# Minibinder substitutions at the Staphopain B interface

The target is Staphopain B from Staphylococcus aureus.

Target sequence: DQVQYENTLKNFKIREQQFDNSWCAGFSMAALLNATKNTDTYNAHDIMRTLYPEVSEQDLPNCATFPNQMIEYGKSQGRDIHYQEGVPSYNQVDQLTKDNVGIMILAQSVSQNPNDPHLGHALAVVGNAKINDQEKLIYWNPWDTELSIQDADSSLLHLSFNRDYNWYGSMIGY

Starting minibinder sequence: MSEEEREEEKEVKRAEKEIGEILQEIGELLGLTQEEVEALKDVMIVIANGRAAYLRTVVKSLRIILEDAKAGKATEKSLVLFQ

This is the structural model for those sequences.
């Protein structure tokens, strides 16, 4: 493959991996904040502890995150977070990433049964690239130890373990 | 069963009832079906694994969502739990 252009958050690093817990938003926010603040002090456990100060350590792995908690946590860290419907355009990701502004993906599981609950998953945008004349977005799924790439014009995320999610919105400002 | 465990179960039942009541009100404001409201309630209670501390935080978040819904600032997506 010919990489014609690549633009990523300068300080993004994979430092953690989600395993057997409900902390996807914690992992995503920690990675984005570490990158955009050029630090290594955020981690998923501490973020989830902040969201749930009274929950025991035994039960904390089961705690998930509402979108309003994502905005509230960002504000507590000096970040003005806003929701944007849909997938940000290739050019928008390029500009935000150059400006060192973090973007969290809000995705919901795809289900063919309308009565099944739709489970949310939060992921981190890392940047964008142009490969073989095609515009791509680069993201980190907290389940993974490597980055993923997909077409910029698609809202369908084909995630690990054969799980499909729809990227329906984004939290911008980390 | 100790007195502490008995009190915990009472707090859990109160929180579960409150969650159901808040979700019903949010559902009416957002136009959700009763089936959708019950599915959301089930998800939130299952995740809590019978822990009052977690349920109290869920109640707090749902009250914020309710106020947003009254202001026209919430949608069904406001109720998605991210795990």
């Amino acid at each position: 493959d010919q990489v014609q252009y690549e633009n990523t958050l300068k300080n993004f690093k994979i430092r953690e991996q989600q395993f057997d817990n409900s902390w996807c938003a914690g992992f995503s926010m920690a990675a984005l904040l570490n990158a955009t603040k050029n630090t290594d002090t955020y981690n998923a456990h501490d973020i989830m502890r902040t969201l749930y100060p009274e929950v025991s350590e035994q039960d904390l792995p089961n705690c998930a995150t509402f979108p309003n908690q994502m905005i509230e946590y960002g504000k507590s860290q000096g970040r003005d977070i806003h929701y944007q419907e849909g997938v940000p355009s290739y050019n928008q990701v390029d500009q935000l990433t150059k400006d060192n502004v973090g973007i969290m993906i809000l995705a919901q599981s795809v289900s063919q049964n309308p009565n099944d609950p739709h489970l949310g998953h939060a992921l981190a945008v890392v940047g964008n690239a142009k490969i073989n004349d095609q515009e791509k977005l680069i993201y980190w799924n907290p389940w993974d130890t490597e980055l993923s790439i997909q077409d910029a014009d698609s809202s369908l995320l084909h995630l690990s373990f054969n799980r499909d999610y729809n990227w329906y919105g984004s939290m911008i400002g980390y | 069963m100790s007195e502490e465990e008995r009190e915990e179960e009472k707090e859990v039942k109160r929180a579960e009832k409150e969650i159901g009541e808040i979700l019903q009100e949010i559902g009416e404001l957002l136009g959700l079906t009763q089936e959708e409201v019950e599915a959301l309630k089930d998800v939130m209670i299952v995740i809590a694994n019978g822990r009052a501390a977690y349920l109290r935080t869920v109640v707090k978040s749902l009250r914020i969502i309710l106020e947003d819904a009254k202001a026209g600032k919430a949608t069904e997506k406001s109720l998605v739990l991210f795990q």

All structures and binding effects described here are computed, not measured.

## The loop after helix 2 and its neighbours

Trial 1 combines R51Y, in the binder loop after helix 2, with I64L in helix 3. The model reports impaired binding. Y51 trades a salt bridge with target D59 for a hydrogen bond to target N62, while L64 largely loses the packing against target N68. Either loss could be responsible, and the starting sequence remains the working design.

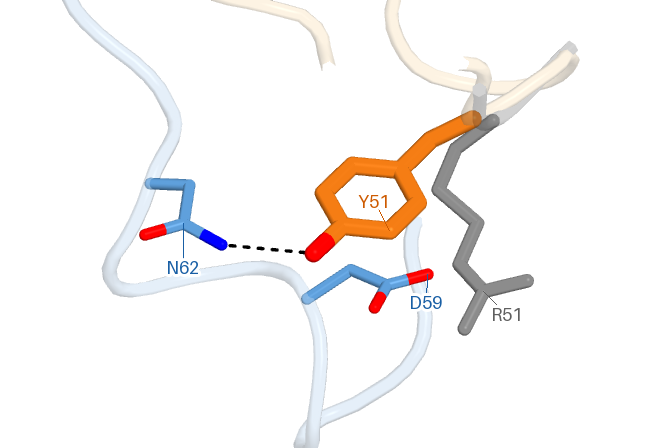
R51Y near target D59 and N62, with the old side chain gray, the new one orange and target residues blue. These views use one predicted model apiece and draw its polar contacts as dashes; the discussion ignores those that don't recur across predictions.

Trial 2 makes I47M in helix 2. With this substitution, the binder is predicted to bind better. I47 only grazes target N62, whereas M47 rests against target A64, probably because its longer, flexible chain reaches a surface that isoleucine cannot. I47M enters the working design.

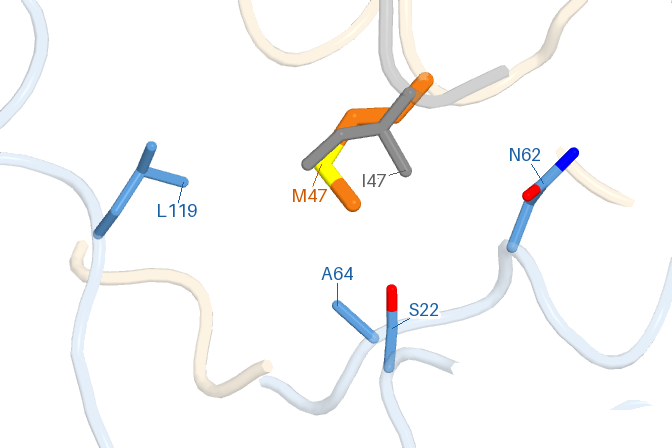
I47M with target S22, N62, A64 and L119.

Trial 3 places N49D in the following loop. Predicted binding is essentially preserved. N49 has no lasting target contact, and D49 brings a negative charge near target D59. Any repulsion appears to cost little, but the working design keeps N49.

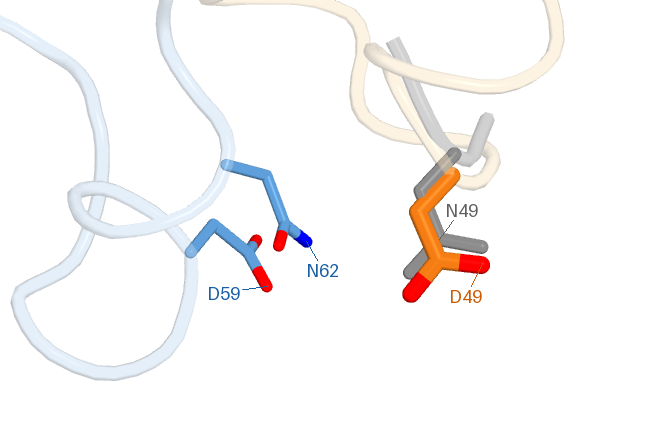
N49D beside target D59 and N62.

## The C-terminal tail and helix 2

Trial 4 makes V80I in the binder's tail. The substitution reduces predicted affinity. V80 lies against target L119, and I80 also reaches target H118 and Y168. Binder Y54 loses its hydrogen bond to the target A64 backbone, but that also happens without penalty under N49D, so the contacts offer no clear explanation. V80 stays.

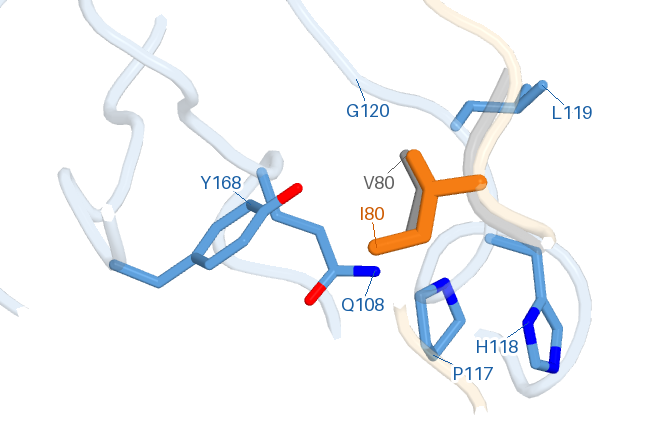
V80I among target Q108, H118, L119 and Y168.

Trial 5 makes F82Q, further along the tail. With it present, the binder's hold is expected to loosen greatly. F82 fills a pocket lined by target P67, M70, L106, G120, H121, A122 and Y168. Glutamine keeps the backbone hydrogen bond with target T65 and adds bonds to target Y168 and the target H121 backbone, but gives up packing against target P67, A122 and Y168. The new bonds apparently cannot replace a broad ring in this largely nonpolar pocket. F82 stays.

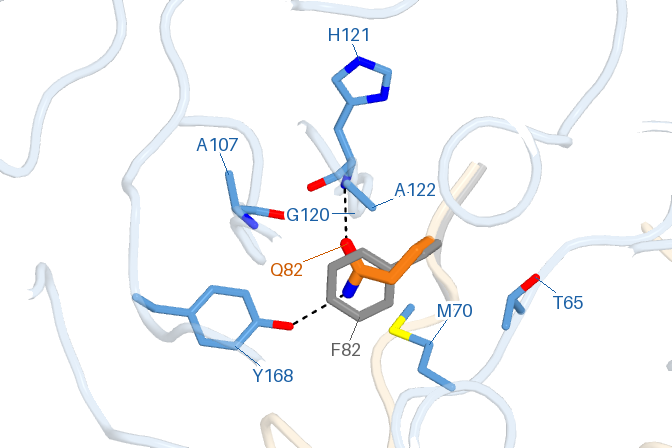
F82Q among target T65, M70, H121, A122 and Y168.

Trial 6 returns to helix 2 with M47Y. The model output is impaired binding. Tyrosine loses methionine's contact with target A64 and only brushes target N62, suggesting that a rigid ring cannot settle where the flexible chain does. M47 is retained.

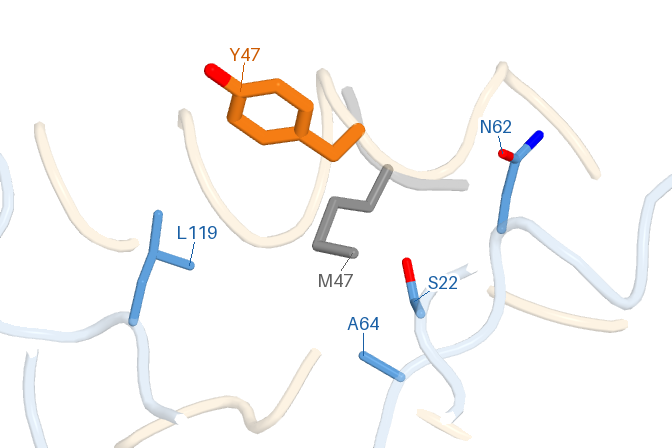
M47Y with target S22, N62, A64 and L119.

Trial 7 pairs L40I in helix 2 with S78D in the tail. If both are made, the binder is predicted to bind about equally well. I40 gives up leucine's packing against target H118, while D78, like serine, only skims target F66 and P67. Both positions seem peripheral, and neither substitution is kept.

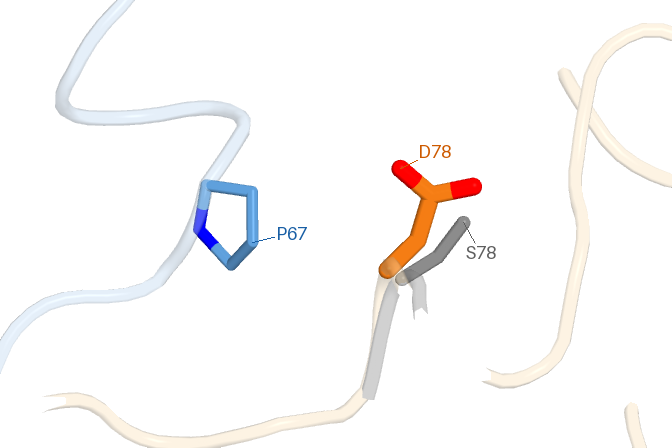
S78D beside target P67.

## The faces of helices 2 and 3

Trial 8 makes E36V in helix 2. Modelled binding is roughly preserved. A glancing contact with target H118 gives way to an equally faint one with target N115, so the charge here probably contributes little. E36 stays.

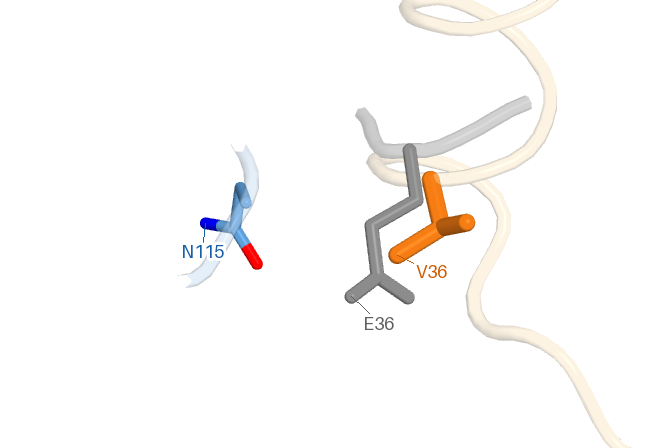
E36V beside target N115.

Trial 9 makes I65V in helix 3. The substitution is about neutral for predicted affinity. The shorter valine leaves target F66 and only grazes target N68. Either that packing is dispensable, or new contacts elsewhere compensate, such as binder V43 against target P117. I65 stays.

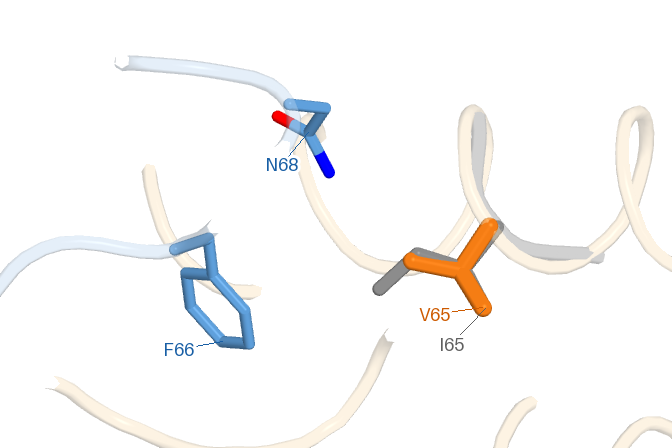
I65V with target F66 and N68.

Trial 10 combines E36T and M47N in helix 2. With both present, the modelled hold probably loosens. T36 gains a hydrogen bond to the target N115 backbone and packs against target P117, but the short, polar N47 scarcely reaches target A64. Lost packing there would fit the other variants at binder position 47, though this pair does not isolate it. Neither is kept.

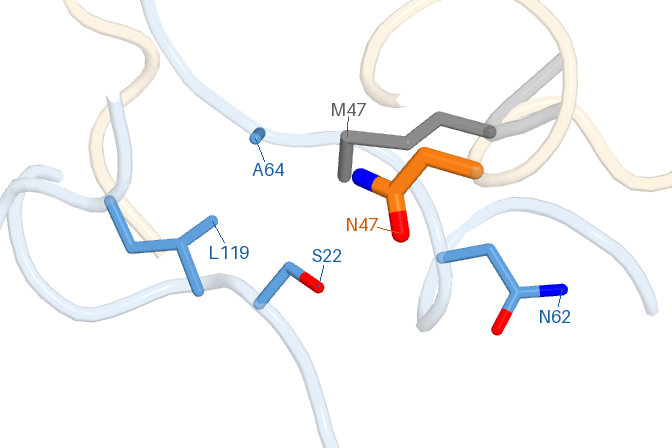
M47N with target S22, N62, A64 and L119.

Trial 11 makes V58I in helix 3. The model reports improved binding. Both residues lie against target F66, and isoleucine's extra carbon plausibly fits the ring more snugly. Binder Y54 also gains packing against target N62 and a hydrogen bond to its backbone, so some benefit may be indirect. V58I joins I47M in the working design.

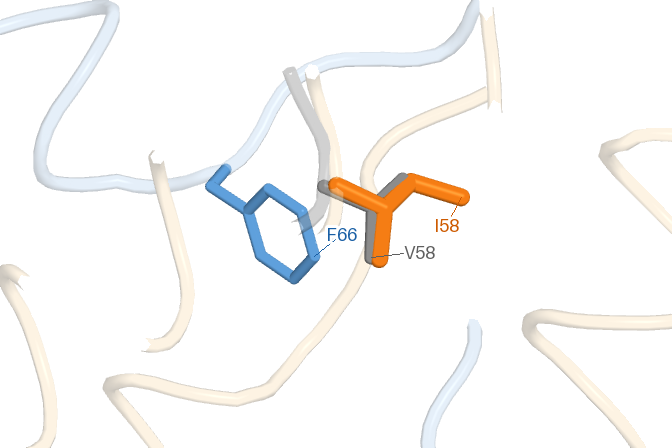
V58I beside target F66.

## The tail and the surface around target F66

Trial 12 makes E76H in the tail. Predicted binding under this substitution is impaired. E76 rests against target H118, whereas H76 finds no stable partner. A carboxylate may suit the target histidine better than a second imidazole does. E76 stays.

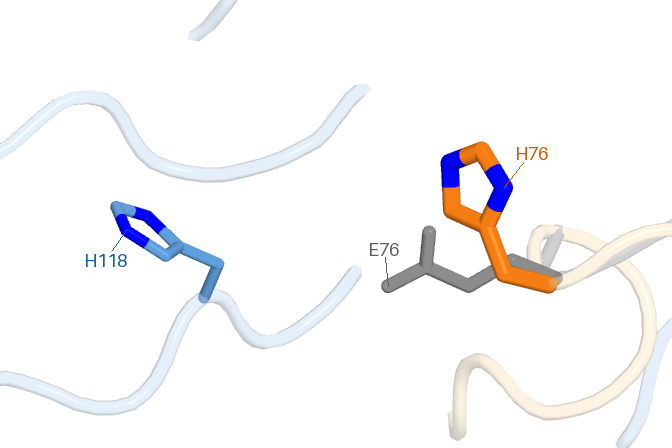
E76H beside target H118.

Trial 13 combines K77M and Q83F in the tail. The pair reduces computed affinity. M77 still touches target Y168 but cannot make lysine's hydrogen bond to target Q108. F83 adds packing against target A64, and its backbone exchanges a hydrogen bond to target Q18 for one to target H121. Binder I58 also loses contact with target F66. The cost cannot be assigned to either substitution, and both are dropped.

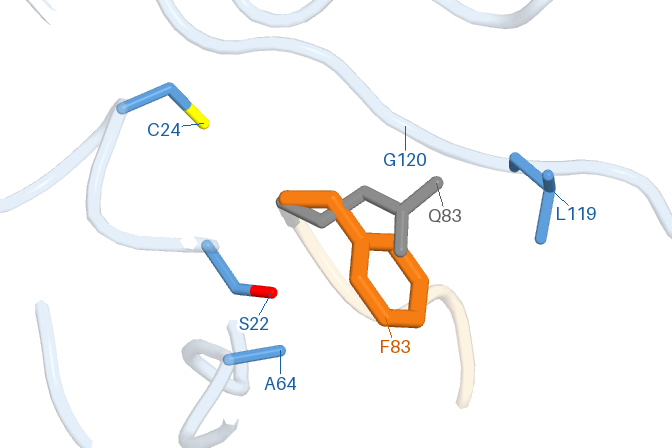
Q83F among target S22, C24, A64, L119 and G120.

Trial 14 pairs R51S, in the loop after helix 2, with S61N in helix 3. Provided both are present, the binder's hold is predicted to tighten. S51 still touches target D59, without the salt bridge. N61 keeps serine's contact with target F66, reaches target Q69 and hydrogen-bonds to target N68. The longer amide plausibly suits this polar rim, although neither substitution is tested alone. Both enter the working design.

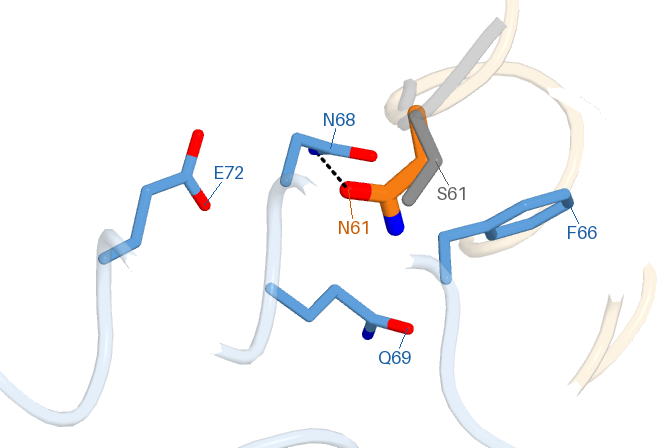
S61N with target F66, N68, Q69 and E72.

Trial 15 makes K77V in the tail. Computed binding is about preserved. Valine keeps the packing against target Y168 but loses both packing and a hydrogen bond with target Q108. That bond therefore seems dispensable, and its loss alone is unlikely to explain trial 13. K77 stays.

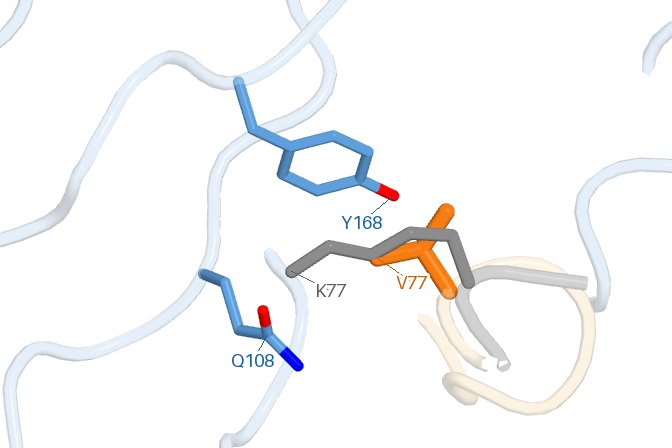
K77V with target Q108 and Y168.

Trial 16 combines R56K in helix 3 with F82H in the tail. Together they are roughly neutral for predicted affinity. K56 loses the salt bridge with target E54. H82 retains most of phenylalanine's pocket contacts, including the one with target P67 that glutamine loses, and hydrogen-bonds to target Y168 and the target T65 backbone. This suggests that a flat ring matters more here than strict hydrophobicity. Neither is kept.

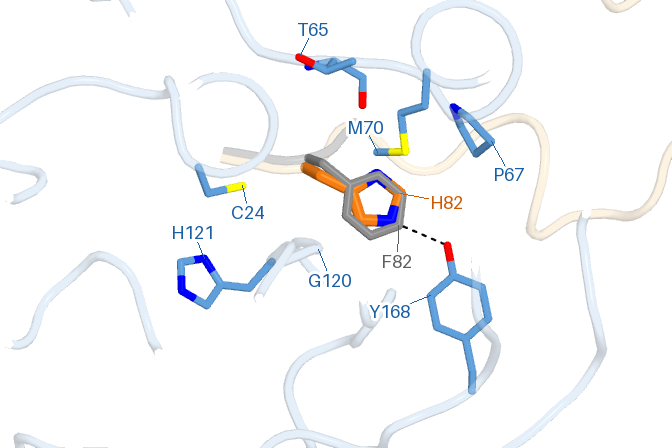
F82H among target T65, P67, M70, H121 and Y168.

Trial 17 makes L62Y in helix 3. The model output is impaired binding. Tyrosine, like leucine, contacts target F66, but binder M44 loses its contact with that ring, and binder K77 its hydrogen bond to target Q108. The bulkier side chain may disturb the nonpolar cluster around target F66. L62 stays.

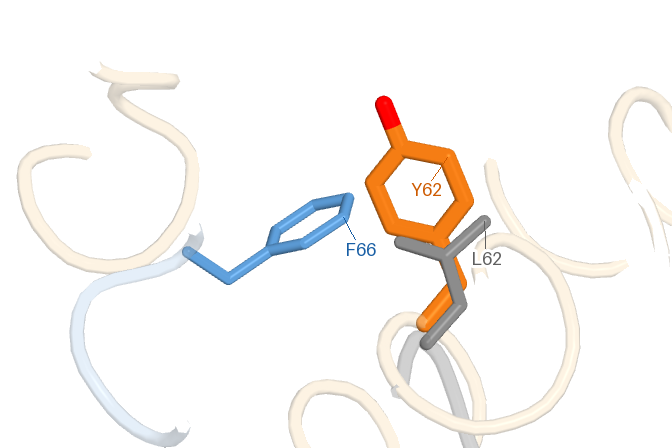
L62Y beside target F66.

## The whole interface

The best design overall carries I47M, R51S, V58I and S61N, and is predicted to bind far better than the start, with a confidently modelled interface.

Final sequence: MSEEEREEEKEVKRAEKEIGEILQEIGELLGLTQEEVEALKDVMIVMANGSAAYLRTIVKNLRIILEDAKAGKATEKSLVLFQ

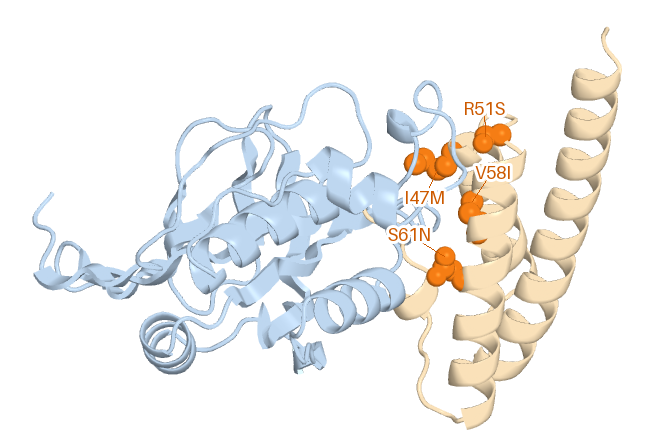
The final complex, with the target pale blue, the binder pale orange and side chains that differ from the start as orange spheres.

The predictions favor a binder whose tail residues L81, F82 and Q83 form backbone hydrogen bonds with target T65, H118 and G120. Binder position 82 calls for a flat ring in the pocket around target M70: phenylalanine serves, and histidine appears tolerated. Around target F66, they favor aliphatic binder residues, notably I58 and L62 alongside M44, with polar N61 at the rim, tested only together with S51. They also favor flexible M47, compact V80 and acidic E76 on the binder, while binder Y54, never varied, lies against target Y52, N62 and C63.

On the binder, the predictions argue most strongly against glutamine at 82, and also against tyrosine at 47 or 62, isoleucine at 80 and histidine at 76. The pairs R51Y with I64L, K77M with Q83F and probably E36T with M47N are disfavored too. Overall, a side chain of fitting shape appears to matter more to this target than added bulk or extra hydrogen bonds.